# Fitting a nanobody to a head-to-tail adaptor

A tryptophan, with its broad indole ring, sits in a loop at one edge of this binding site. Beside it lies a helical surface of threonines, valine and leucines, interrupted by a glutamate. The target is the head-to-tail adaptor from Dclasvirinae, or possibly one domain of it, and the binder is a 113-residue nanobody (VHH). All structures and binding effects described here are inferred by computation, not observed in experiments.

Target sequence: MASEADVQLFKTHLSGVDGIWEDSKISDTIDALGSVSKAVRAYWSEVVNTTYLLTDVSESGSSRNATIIYRNAMEQLQRWDGIIKEEDAKQEAETVGTVRFNRISRNFSS

Starting nanobody: QVQLQESGGGLVQAGGSLRLSCAASGNTSSIDVMGWYRQAPGKEREFVAAINRSGLKVYADSVKGRFTISRDNAKNTVYLQMNSLKPEDTAVYYCASSRLDYWGQGTQVTVSS

The predicted pose of the binder on its target:
């Protein structure tokens, strides 16, 4: 279950962004995806989807601001993909503590 | 078919406020994103704000903090609350739906200094 601290961490990552989700949607998304970082990525995915349909306006100049918003949201997705990858690697290292012990005992040369 | 009708435009002094409405009718169940564009004389049409069905809001930088978009799904109506208006906001404001398949006829907003 998402905590108040998890919801506040989400909001901290989106500090300065107008129109973010209501607290209940933030909480539900964290519960569904299993981490605050994945919920933040899902937020930016929704921004991408909202602006995607605005980038190919029939008059190309008229969608410039929407294109900028879309590209920024895509950049945020890429950034949060990197953060999530890093977090997953940390979690993996914790779960292989037994393997690390075996490496130390057998291969003490690195 | 979807029909979009803007209302609420007019003349207002700089620093003033105005609230635009856009009512959608027809087969509105297919509309997810609704938004506002504007076009000043001699300029290209530019994005102002959009809102999706779940209430996520997106704004152009030029209007952040001054304009607020909102949506009443029961009435199929989107609103644009415009505060702290500047002469640069003078334009015809158009309501548009997702994929930009449907547009309103526009409503004139004139901000005098």
């Amino acid at each position: 279950m998402a905590s108040e601290a998890d919801v506040q961490l989400f909001k901290t990552h989106l500090s300065g962004v107008d129109g973010i989700w209501e607290d209940s949607k933030i909480s539900d998304t964290i519960d569904a995806l299993g981490s605050v970082s994945k919920a933040v990525r899902a937020y930016w995915s929704e921004v991408v989807n909202t602006t995607y349909l605005l980038t190919d306006v029939s008059e190309s100049g008229s969608s410039r601001n929407a294109t900028i918003i879309y590209r920024n949201a895509m950049e945020q997705l890429q950034r949060w993909d990197g953060i999530i990858k890093e977090e997953d690697a940390k979690q993996e290292a914790e779960t292989v503590g037994t393997v690390r012990f075996n490496r130390i005992s057998r291969n003490f040369s690195s | 078919q979807v029909q979009l009708q803007e209302s609420g435009g007019g003349l207002v002094q700089a620093g003033g406020s105005l609230r635009l409405s856009c009512a959608a009718s027809g087969n509105t169940s297919s509309i997810d994103v609704m938004g506002w564009y504007r076009q000043a004389p001699g300029k290209e049409r530019e994005f102002v704000a959009a809102i999706n069905r779940s209430g996520l809001k997106v704004y152009a930088d030029s209007v952040k903090g001054r304009f607020t978009i909102s949506r009443d799904n029961a009435k199929n109506t989107v609103y644009l609350q415009m505060n702290s208006l500047k002469p640069e906001d003078t334009a015809v404001y158009y309501c548009a739906s997702s994929r930009l398949d449907y547009w309103g006829q526009g409503t004139q907003v004139t901000v005098s200094s």

Residues are numbered sequentially along each chain, without an antibody numbering scheme. At the start, the nanobody's second complementarity-determining region (CDR2) lies against the target's helical surface, with CDR1, CDR3 and part of the framework alongside. Each design mutates the running best, initially this starting nanobody, and is compared with it.

## Design 1: Val58Ile/Tyr59Phe

The predicted effect of Val58Ile/Tyr59Phe on binding is an improvement. In CDR2, Val58 rests against target Thr51 and Ile69; isoleucine, one carbon larger, keeps these contacts and reaches Val47 and Thr50. Tyr59 only grazes target Ile69, whereas Phe59 lies against Asp18 in the target's loop. Fuller packing plausibly explains the gain, though the two contributions cannot be separated. Both mutations are carried forward.

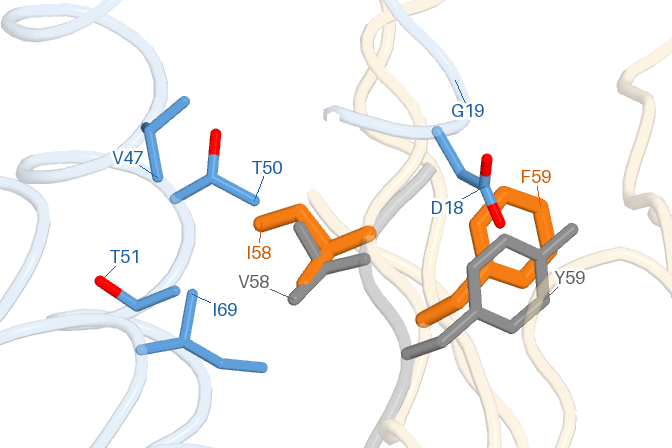
Val58Ile/Tyr59Phe near target Asp18, Val47, Thr50, Thr51 and Ile69, with old side chains gray, new ones orange and target residues blue. The close-ups each come from a single predicted structure, whose polar contacts are dashed; a bond that most other predictions lack is treated as absent in the text.

## Design 2: Ser54Val/Leu56Val

The Ser54Val/Leu56Val variant is predicted to associate with the target more readily than the running best. CDR2's Ser54 hydrogen-bonds to target Lys25 and Glu46. Val54 gives up those bonds, but rests against Glu46 and hydrogen-bonds through its backbone to Trp21. Val56 retains the leucine's contacts with target Tyr43, Glu46 and Val47, while exchanging Thr50 for Trp21. The compact valines seem to let the loop settle against the tryptophan, and both are kept.

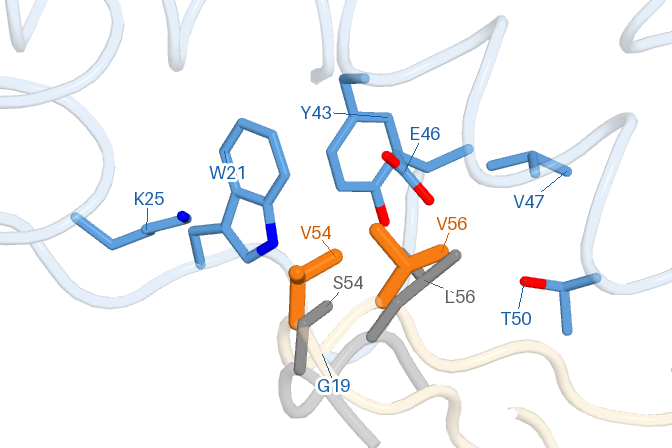
Ser54Val/Leu56Val beside target Trp21, Lys25, Tyr43, Glu46, Val47 and Thr50.

## Design 3: Phe59Ile/Leu100Gln

With Phe59Ile/Leu100Gln, the binder is expected to bind far less tightly. Phe59 in CDR2 contacts target Asp18, and Leu100 in CDR3 contacts target Leu54 and Val57, but neither replacement holds a steady contact. The backbone hydrogen bond from framework Gly65 to target Asp18 also disappears. Losing either the flat ring or the nonpolar leucine could be responsible, and neither mutation is kept.

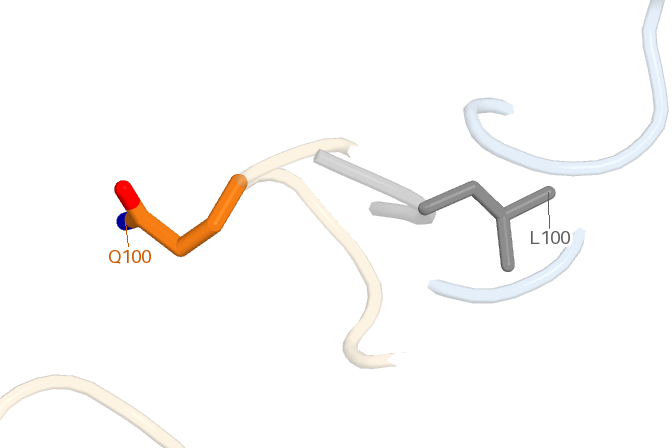
Leu100Gln, with the old binder laid onto the new pose and no target residue near enough to draw.

## Design 4: Ile58Glu/Phe59Val

Once Ile58Glu/Phe59Val is introduced, binding is expected to decrease sharply. The variant cannot be placed reliably on the target, so its contacts are unknown. Ile58 had nestled among target Thr50, Thr51 and Ile69, where a glutamate would probably shed water without finding a compensating charge. Valine at 59 also removes the ring beside target Asp18. The running best stands.

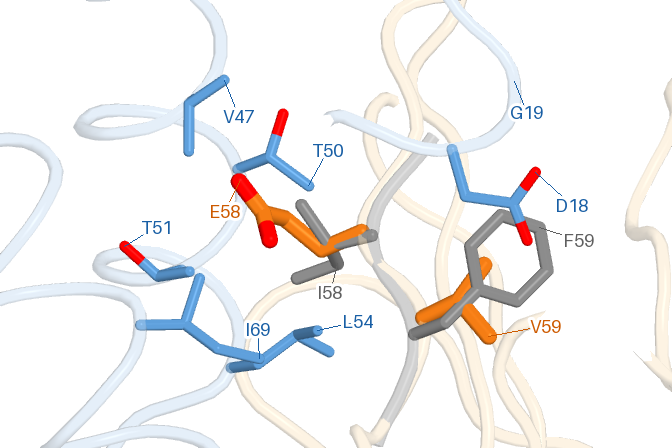
Ile58Glu/Phe59Val laid onto the earlier pose, near target Asp18, Thr50, Thr51 and Ile69.

## Design 5: Lys57Thr/Arg99Met

The computed effect of Lys57Thr/Arg99Met is a large reduction in binding, with no dependable pose. In the running best, CDR2's Lys57 lies against target Gly19, while CDR3's Arg99 contacts target Leu53 and shares a backbone-to-backbone hydrogen bond with it. Both mutations remove a positive charge near acidic target residues, which may matter, but the contacts do not identify the cause. Both are discarded.

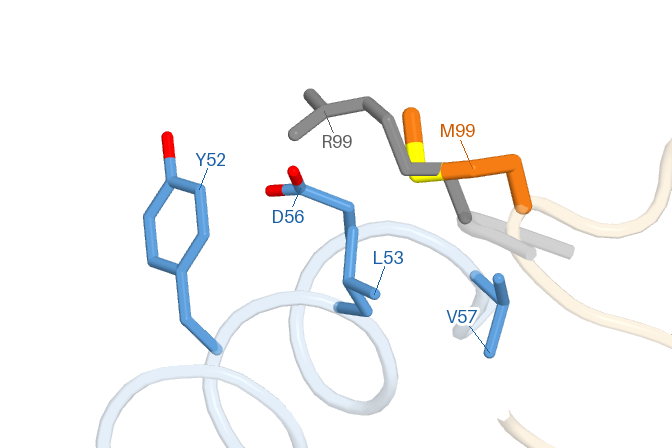
Arg99Met near target Tyr52, Leu53, Asp56 and Val57.

## Design 6: Asp32Tyr

The Asp32Tyr variant is predicted to engage the target more readily than the running best. Asp32, in CDR1, touches target Leu53. Tyrosine preserves that contact and adds a hydrogen bond to Glu46, while binder Lys57 gains one to the backbone of target Gly19. The chemistry appears well matched: a negative charge near the glutamate gives way to a long side chain whose hydroxyl can donate a hydrogen bond. Tyr32 joins the running best.

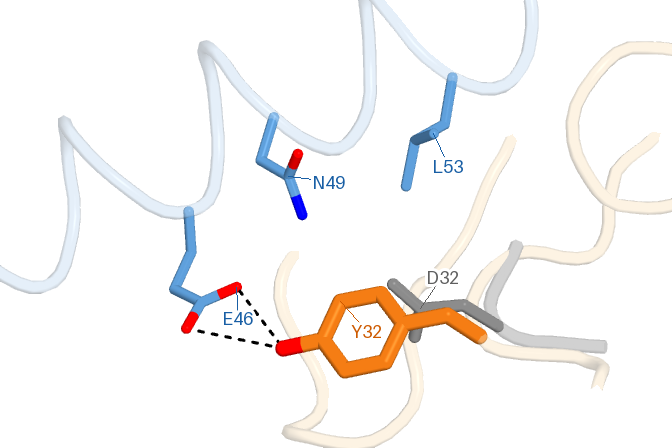
Asp32Tyr beside target Glu46, Asn49 and Leu53.

## Design 7: Tyr32Arg/Ser98Asn

With Tyr32Arg/Ser98Asn, the nanobody is expected to bind much less tightly. Arginine might seem a natural partner for target Glu46, yet Arg32 contacts only Leu53, and the tyrosine's hydrogen bond goes unreplaced. In CDR3, Ser98 brushes target Leu53 and Leu54, and Asn98 brushes only Leu53. Binder Lys57 also loses its bond to target Gly19. The pair is dropped.

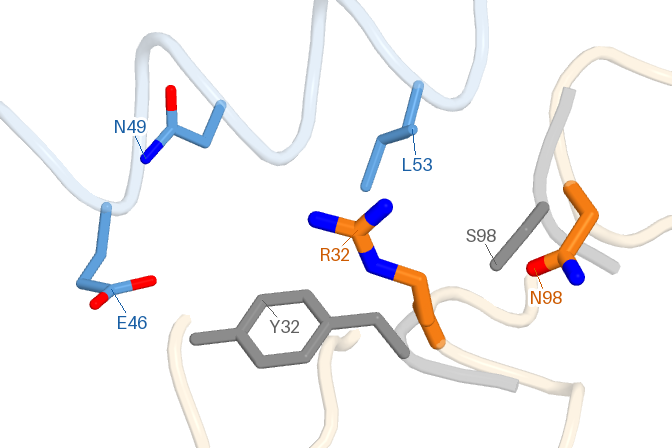
Tyr32Arg/Ser98Asn with target Glu46, Asn49 and Leu53.

## Design 8: Tyr32Asn

When Tyr32Asn is made alone, binding is expected to fall well below that of the running best. Asparagine can donate hydrogen bonds, but it is apparently too short here: it misses target Glu46 and only skims Leu53. The bond from binder Lys57 to target Gly19 is lost, and a new contact between framework Ala60 and target Asn65 does not compensate. Tyr32 stays.

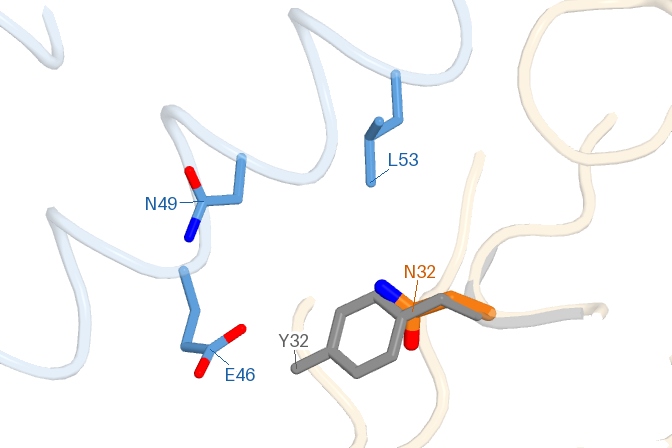
Tyr32Asn near target Glu46, Asn49 and Leu53.

## Design 9: Phe59Tyr/Ser97Leu/Leu100Tyr

The modelled effect of Phe59Tyr/Ser97Leu/Leu100Tyr is a large loss of binding. Tyr59 still meets target Asp18. In CDR3, Ser97 and Leu100 had lightly touched target Leu54; Leu97 finds no stable partner, and Tyr100 contacts Val57. Binder Ile58 gains target Val47, but binder Tyr32 loses Leu53, Val33 loses Leu54, and Lys57 loses its bond to Gly19. The bulkier CDR3 may disturb the neighboring fit. None of the mutations is retained.

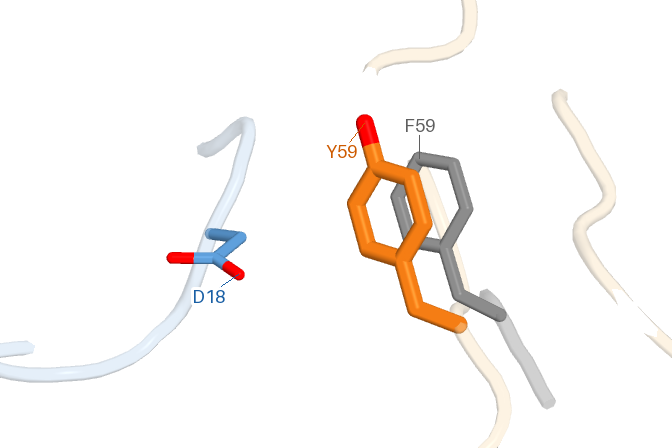
Phe59Tyr beside target Asp18.

## Design 10: Gly55Leu/Ser98Val/Arg99Gln

The Gly55Leu/Ser98Val/Arg99Gln variant is predicted to associate more readily than the running best. Where Ser98 made only glancing contacts, Val98 sits against target Leu53, Leu54 and Val57, a nonpolar patch suited to its methyl groups. Gln99 contacts target Leu53 without the arginine's backbone hydrogen bond. In CDR2, Gly55 skims target Gly19 and Trp21, and Leu55 skims only Trp21.

Elsewhere, binder Ile58 gains target Leu54, while binder Tyr32 loses Leu53 and Val33 loses both leucines. CDR3 thus seems to take over this patch from CDR1, although no mutation can be credited alone. All three are carried forward.

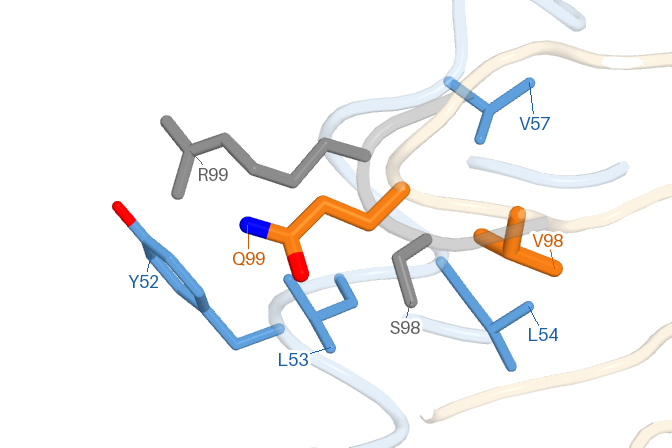
Ser98Val/Arg99Gln near target Tyr52, Leu53, Leu54 and Val57.

## Design 11: Tyr32Asn/Ile58Tyr

With Tyr32Asn/Ile58Tyr, the binder is expected to hold the target far less tightly, and its placement is uncertain. Asn32 removes the hydroxyl that bonds to target Glu46, a change already unfavorable in design 8. Tyr58 may be too large for the space among target Thr50, Thr51, Leu54 and Ile69, but its own cost is unknown. The running best is unchanged.

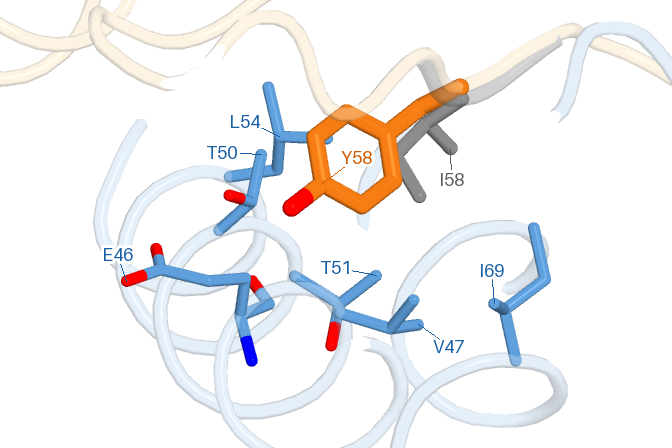
Ile58Tyr laid onto the earlier pose, among target Thr50, Thr51, Leu54 and Ile69.

## Design 12: Asn52Thr/Leu55Phe

Once Asn52Thr/Leu55Phe is introduced, predicted binding drops steeply, and no trustworthy pose emerges. Asn52 in CDR2 hydrogen-bonds to target Glu46 and Thr50, an arrangement the shorter threonine may be unable to reproduce. Leu55 has only marginal contact with target Trp21, and whether phenylalanine fits there remains unresolved. Both mutations are set aside.

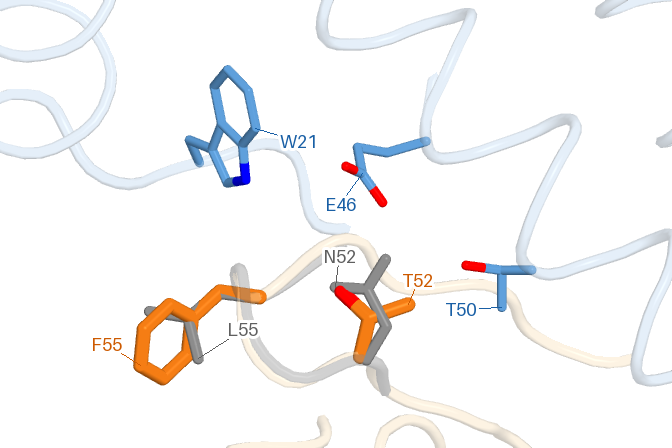
Asn52Thr/Leu55Phe laid onto the earlier pose, near target Trp21, Glu46 and Thr50.

## Design 13: Phe59Tyr/Val98Tyr

The predicted effect of Phe59Tyr/Val98Tyr is a large reduction in binding, accompanied by a shifted pose. Tyr98 keeps target Leu53 but loses the valine's contacts with Leu54 and Val57. Tyr59 leaves target Asp18 and only grazes Asn65. Binder Tyr32 and Val33 regain target Leu53, while binder Lys57 loses Gly19 and Gly65 loses its bond to Asp18. A bulky ring at 98 may lever the nanobody off the target's loop, though Tyr59 could contribute. Neither is kept.

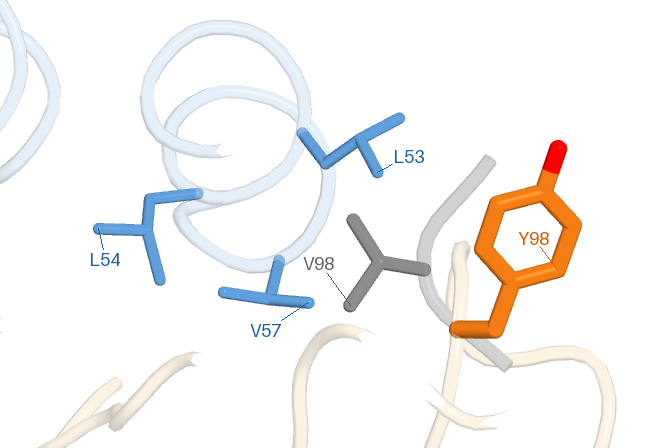
Val98Tyr beside target Leu53, Leu54 and Val57.

## Design 14: Tyr32Asn/Val33Ile/Leu55Arg

The Tyr32Asn/Val33Ile/Leu55Arg variant is predicted to associate far less readily, with no reliable binding geometry. It gives up the tyrosine that bonds to target Glu46, enlarges the CDR1 valine resting against target Thr50, and adds a charge near target Trp21. Asn32 could account for the decline by itself, so little is learned about the other two mutations. All are discarded.

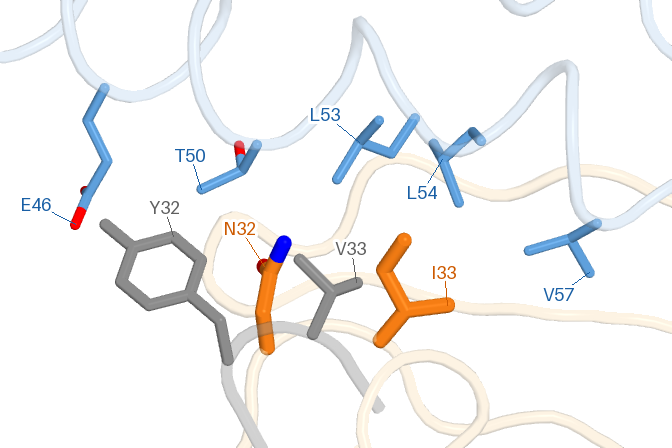
Tyr32Asn/Val33Ile near target Glu46, Thr50, Leu53 and Leu54.

## Design 15: Val54Ile/Ile58Val/Gln99Leu

With Val54Ile/Ile58Val/Gln99Leu, the nanobody is expected to bind much more weakly, and its position cannot be established. Ile54 adds bulk beside target Trp21 and Glu46, Val58 trims the side chain lying among target Thr50, Thr51, Leu54 and Ile69, and Leu99 replaces an amide beside target Leu53. The first two changes look conservative, but even one carbon may matter in a close fit. The cause is unresolved, and the running best remains.

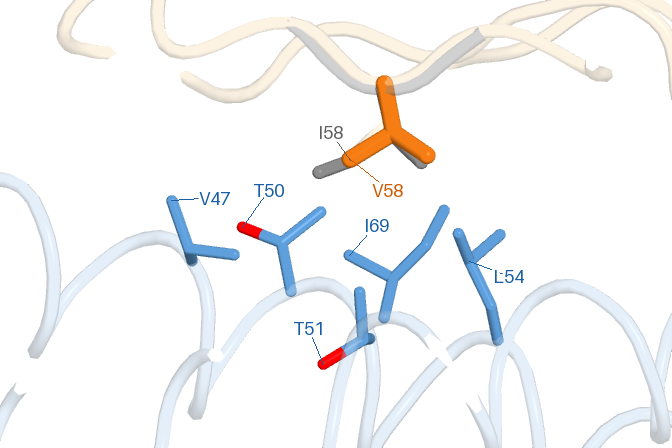
Ile58Val laid onto the earlier pose, among target Thr50, Thr51, Leu54 and Ile69.

## Design 16: Tyr32Asn/Lys57Thr

When Tyr32Asn/Lys57Thr is made, binding is expected to decrease greatly, leaving the pose in doubt. The mutations remove the tyrosine that bonds to target Glu46 and shorten the lysine lying along target Gly19. Because Asn32 is already unfavorable alone, this result cannot establish the cost of Thr57. Neither is adopted.

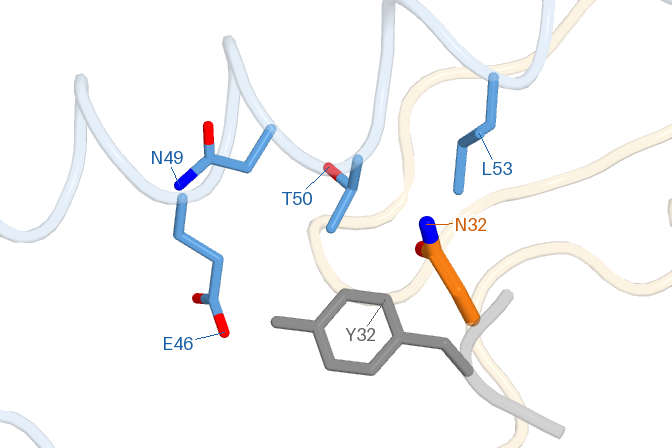
Tyr32Asn with target Glu46, Asn49, Thr50 and Leu53.

## Design 17: Val56Leu

The computed effect of Val56Leu, which restores the starting residue, is a large reduction in binding. Leucine keeps target Tyr43, Glu46 and Val47 but trades Trp21 for Thr50. Binder Val54 loses its backbone hydrogen bond to target Trp21, and framework Phe47 loses both its packing and its backbone bond with target Ser62. In this background, the longer side chain apparently unseats contacts well beyond its own. Val56 stays.

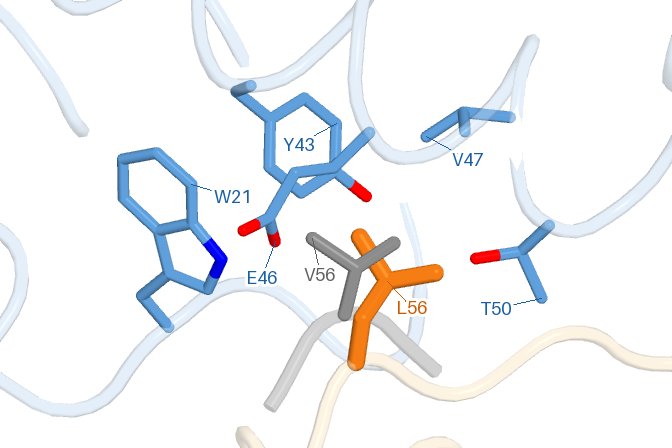
Val56Leu among target Trp21, Tyr43, Glu46, Val47 and Thr50.

## Design 18: Phe59Val

The Phe59Val variant is predicted to engage the target much less readily than the running best. Valine makes no lasting contact where phenylalanine met target Asp18, and framework Gly65 loses its backbone bond to that aspartate. The same losses accompanied isoleucine in design 3, suggesting that a branched aliphatic side chain cannot replace the ring's reach and flat face. Phe59 is retained.

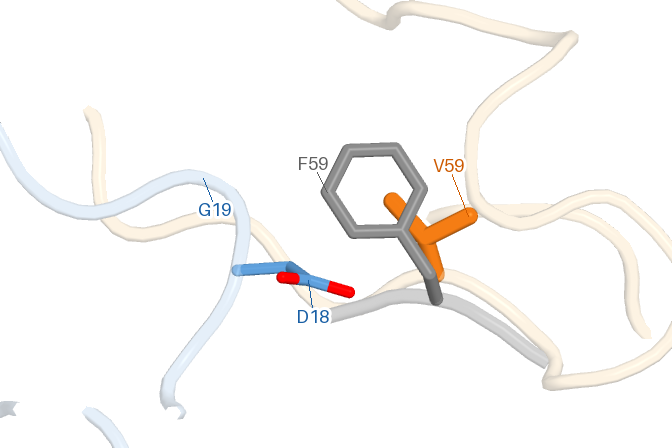
Phe59Val near target Asp18 and Gly19.

## Design 19: Lys57Thr/Phe59Tyr

With Lys57Thr/Phe59Tyr, the binder is expected to bind far less tightly, and no credible pose is found. Both positions face the target's loop, Lys57 at Gly19 and Phe59 at Asp18. Shortening one side chain and adding a hydroxyl to the other may loosen this edge, but neither mutation is tested alone. Both are dropped.

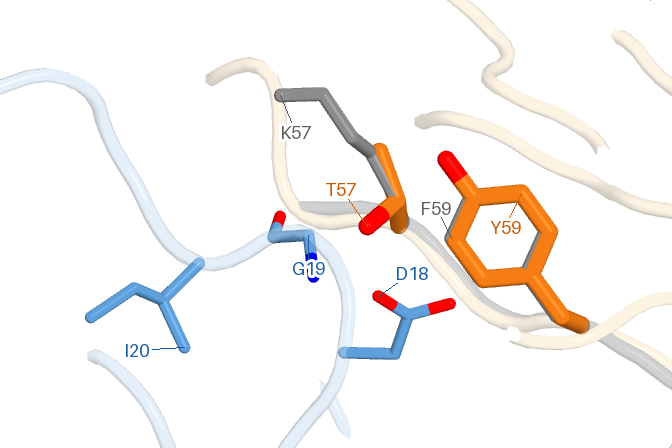
Lys57Thr/Phe59Tyr laid onto the earlier pose, near target Asp18, Gly19 and Ile20.

## The best design and what the target wants

Design 10 is the best overall, with a confidently modelled interface and predicted binding far better than the starting nanobody's. It carries Asp32Tyr, Ser54Val, Gly55Leu, Leu56Val, Val58Ile, Tyr59Phe, Ser98Val and Arg99Gln.

Final nanobody: QVQLQESGGGLVQAGGSLRLSCAASGNTSSIYVMGWYRQAPGKEREFVAAINRVLVKIFADSVKGRFTISRDNAKNTVYLQMNSLKPEDTAVYYCASVQLDYWGQGTQVTVSS

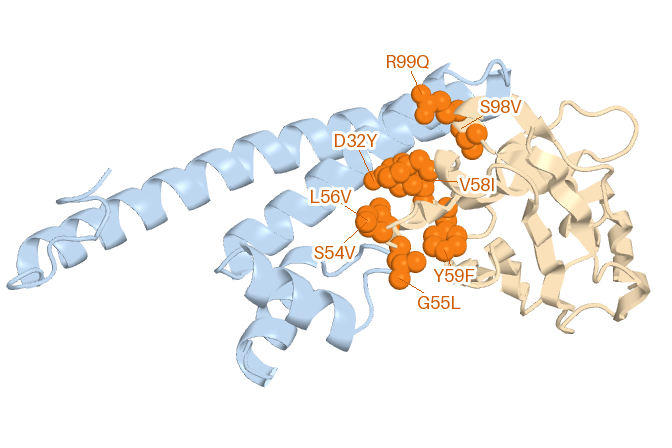
The whole final complex, with the target pale blue, the binder pale orange and side chains that differ from the start shown as orange spheres.

Along the target's helical surface, the predictions favor compact nonpolar side chains: binder Val56 between target Trp21, Tyr43 and Val47; Ile58 among Thr50, Thr51, Leu54 and Ile69; and Val98 against Leu53, Leu54 and Val57. Target Glu46 is best served by neutral hydrogen-bond donors of suitable reach, binder Tyr32 and Asn52.

At the target's loop, the predictions favor Phe59 beside Asp18, Lys57 along Gly19, and Val54 with its backbone bonded to Trp21. The framework adds contacts, unmutated here, from Glu44, Arg45 and Phe47 to target Ser60, Glu59 and Ser62 respectively, and from Gly65 to target Asp18.

The clearest changes to avoid, each predicted to weaken binding greatly on its own, are asparagine at binder position 32, leucine at 56 and valine at 59. Charge at 58, tyrosine at 58 or 98, and threonine at 52 or 57 also look unfavorable, though they appear only alongside other mutations. Overall, the predictions favor side chains sized closely to their spaces, preserving contact with both the target's helical surface and its loop.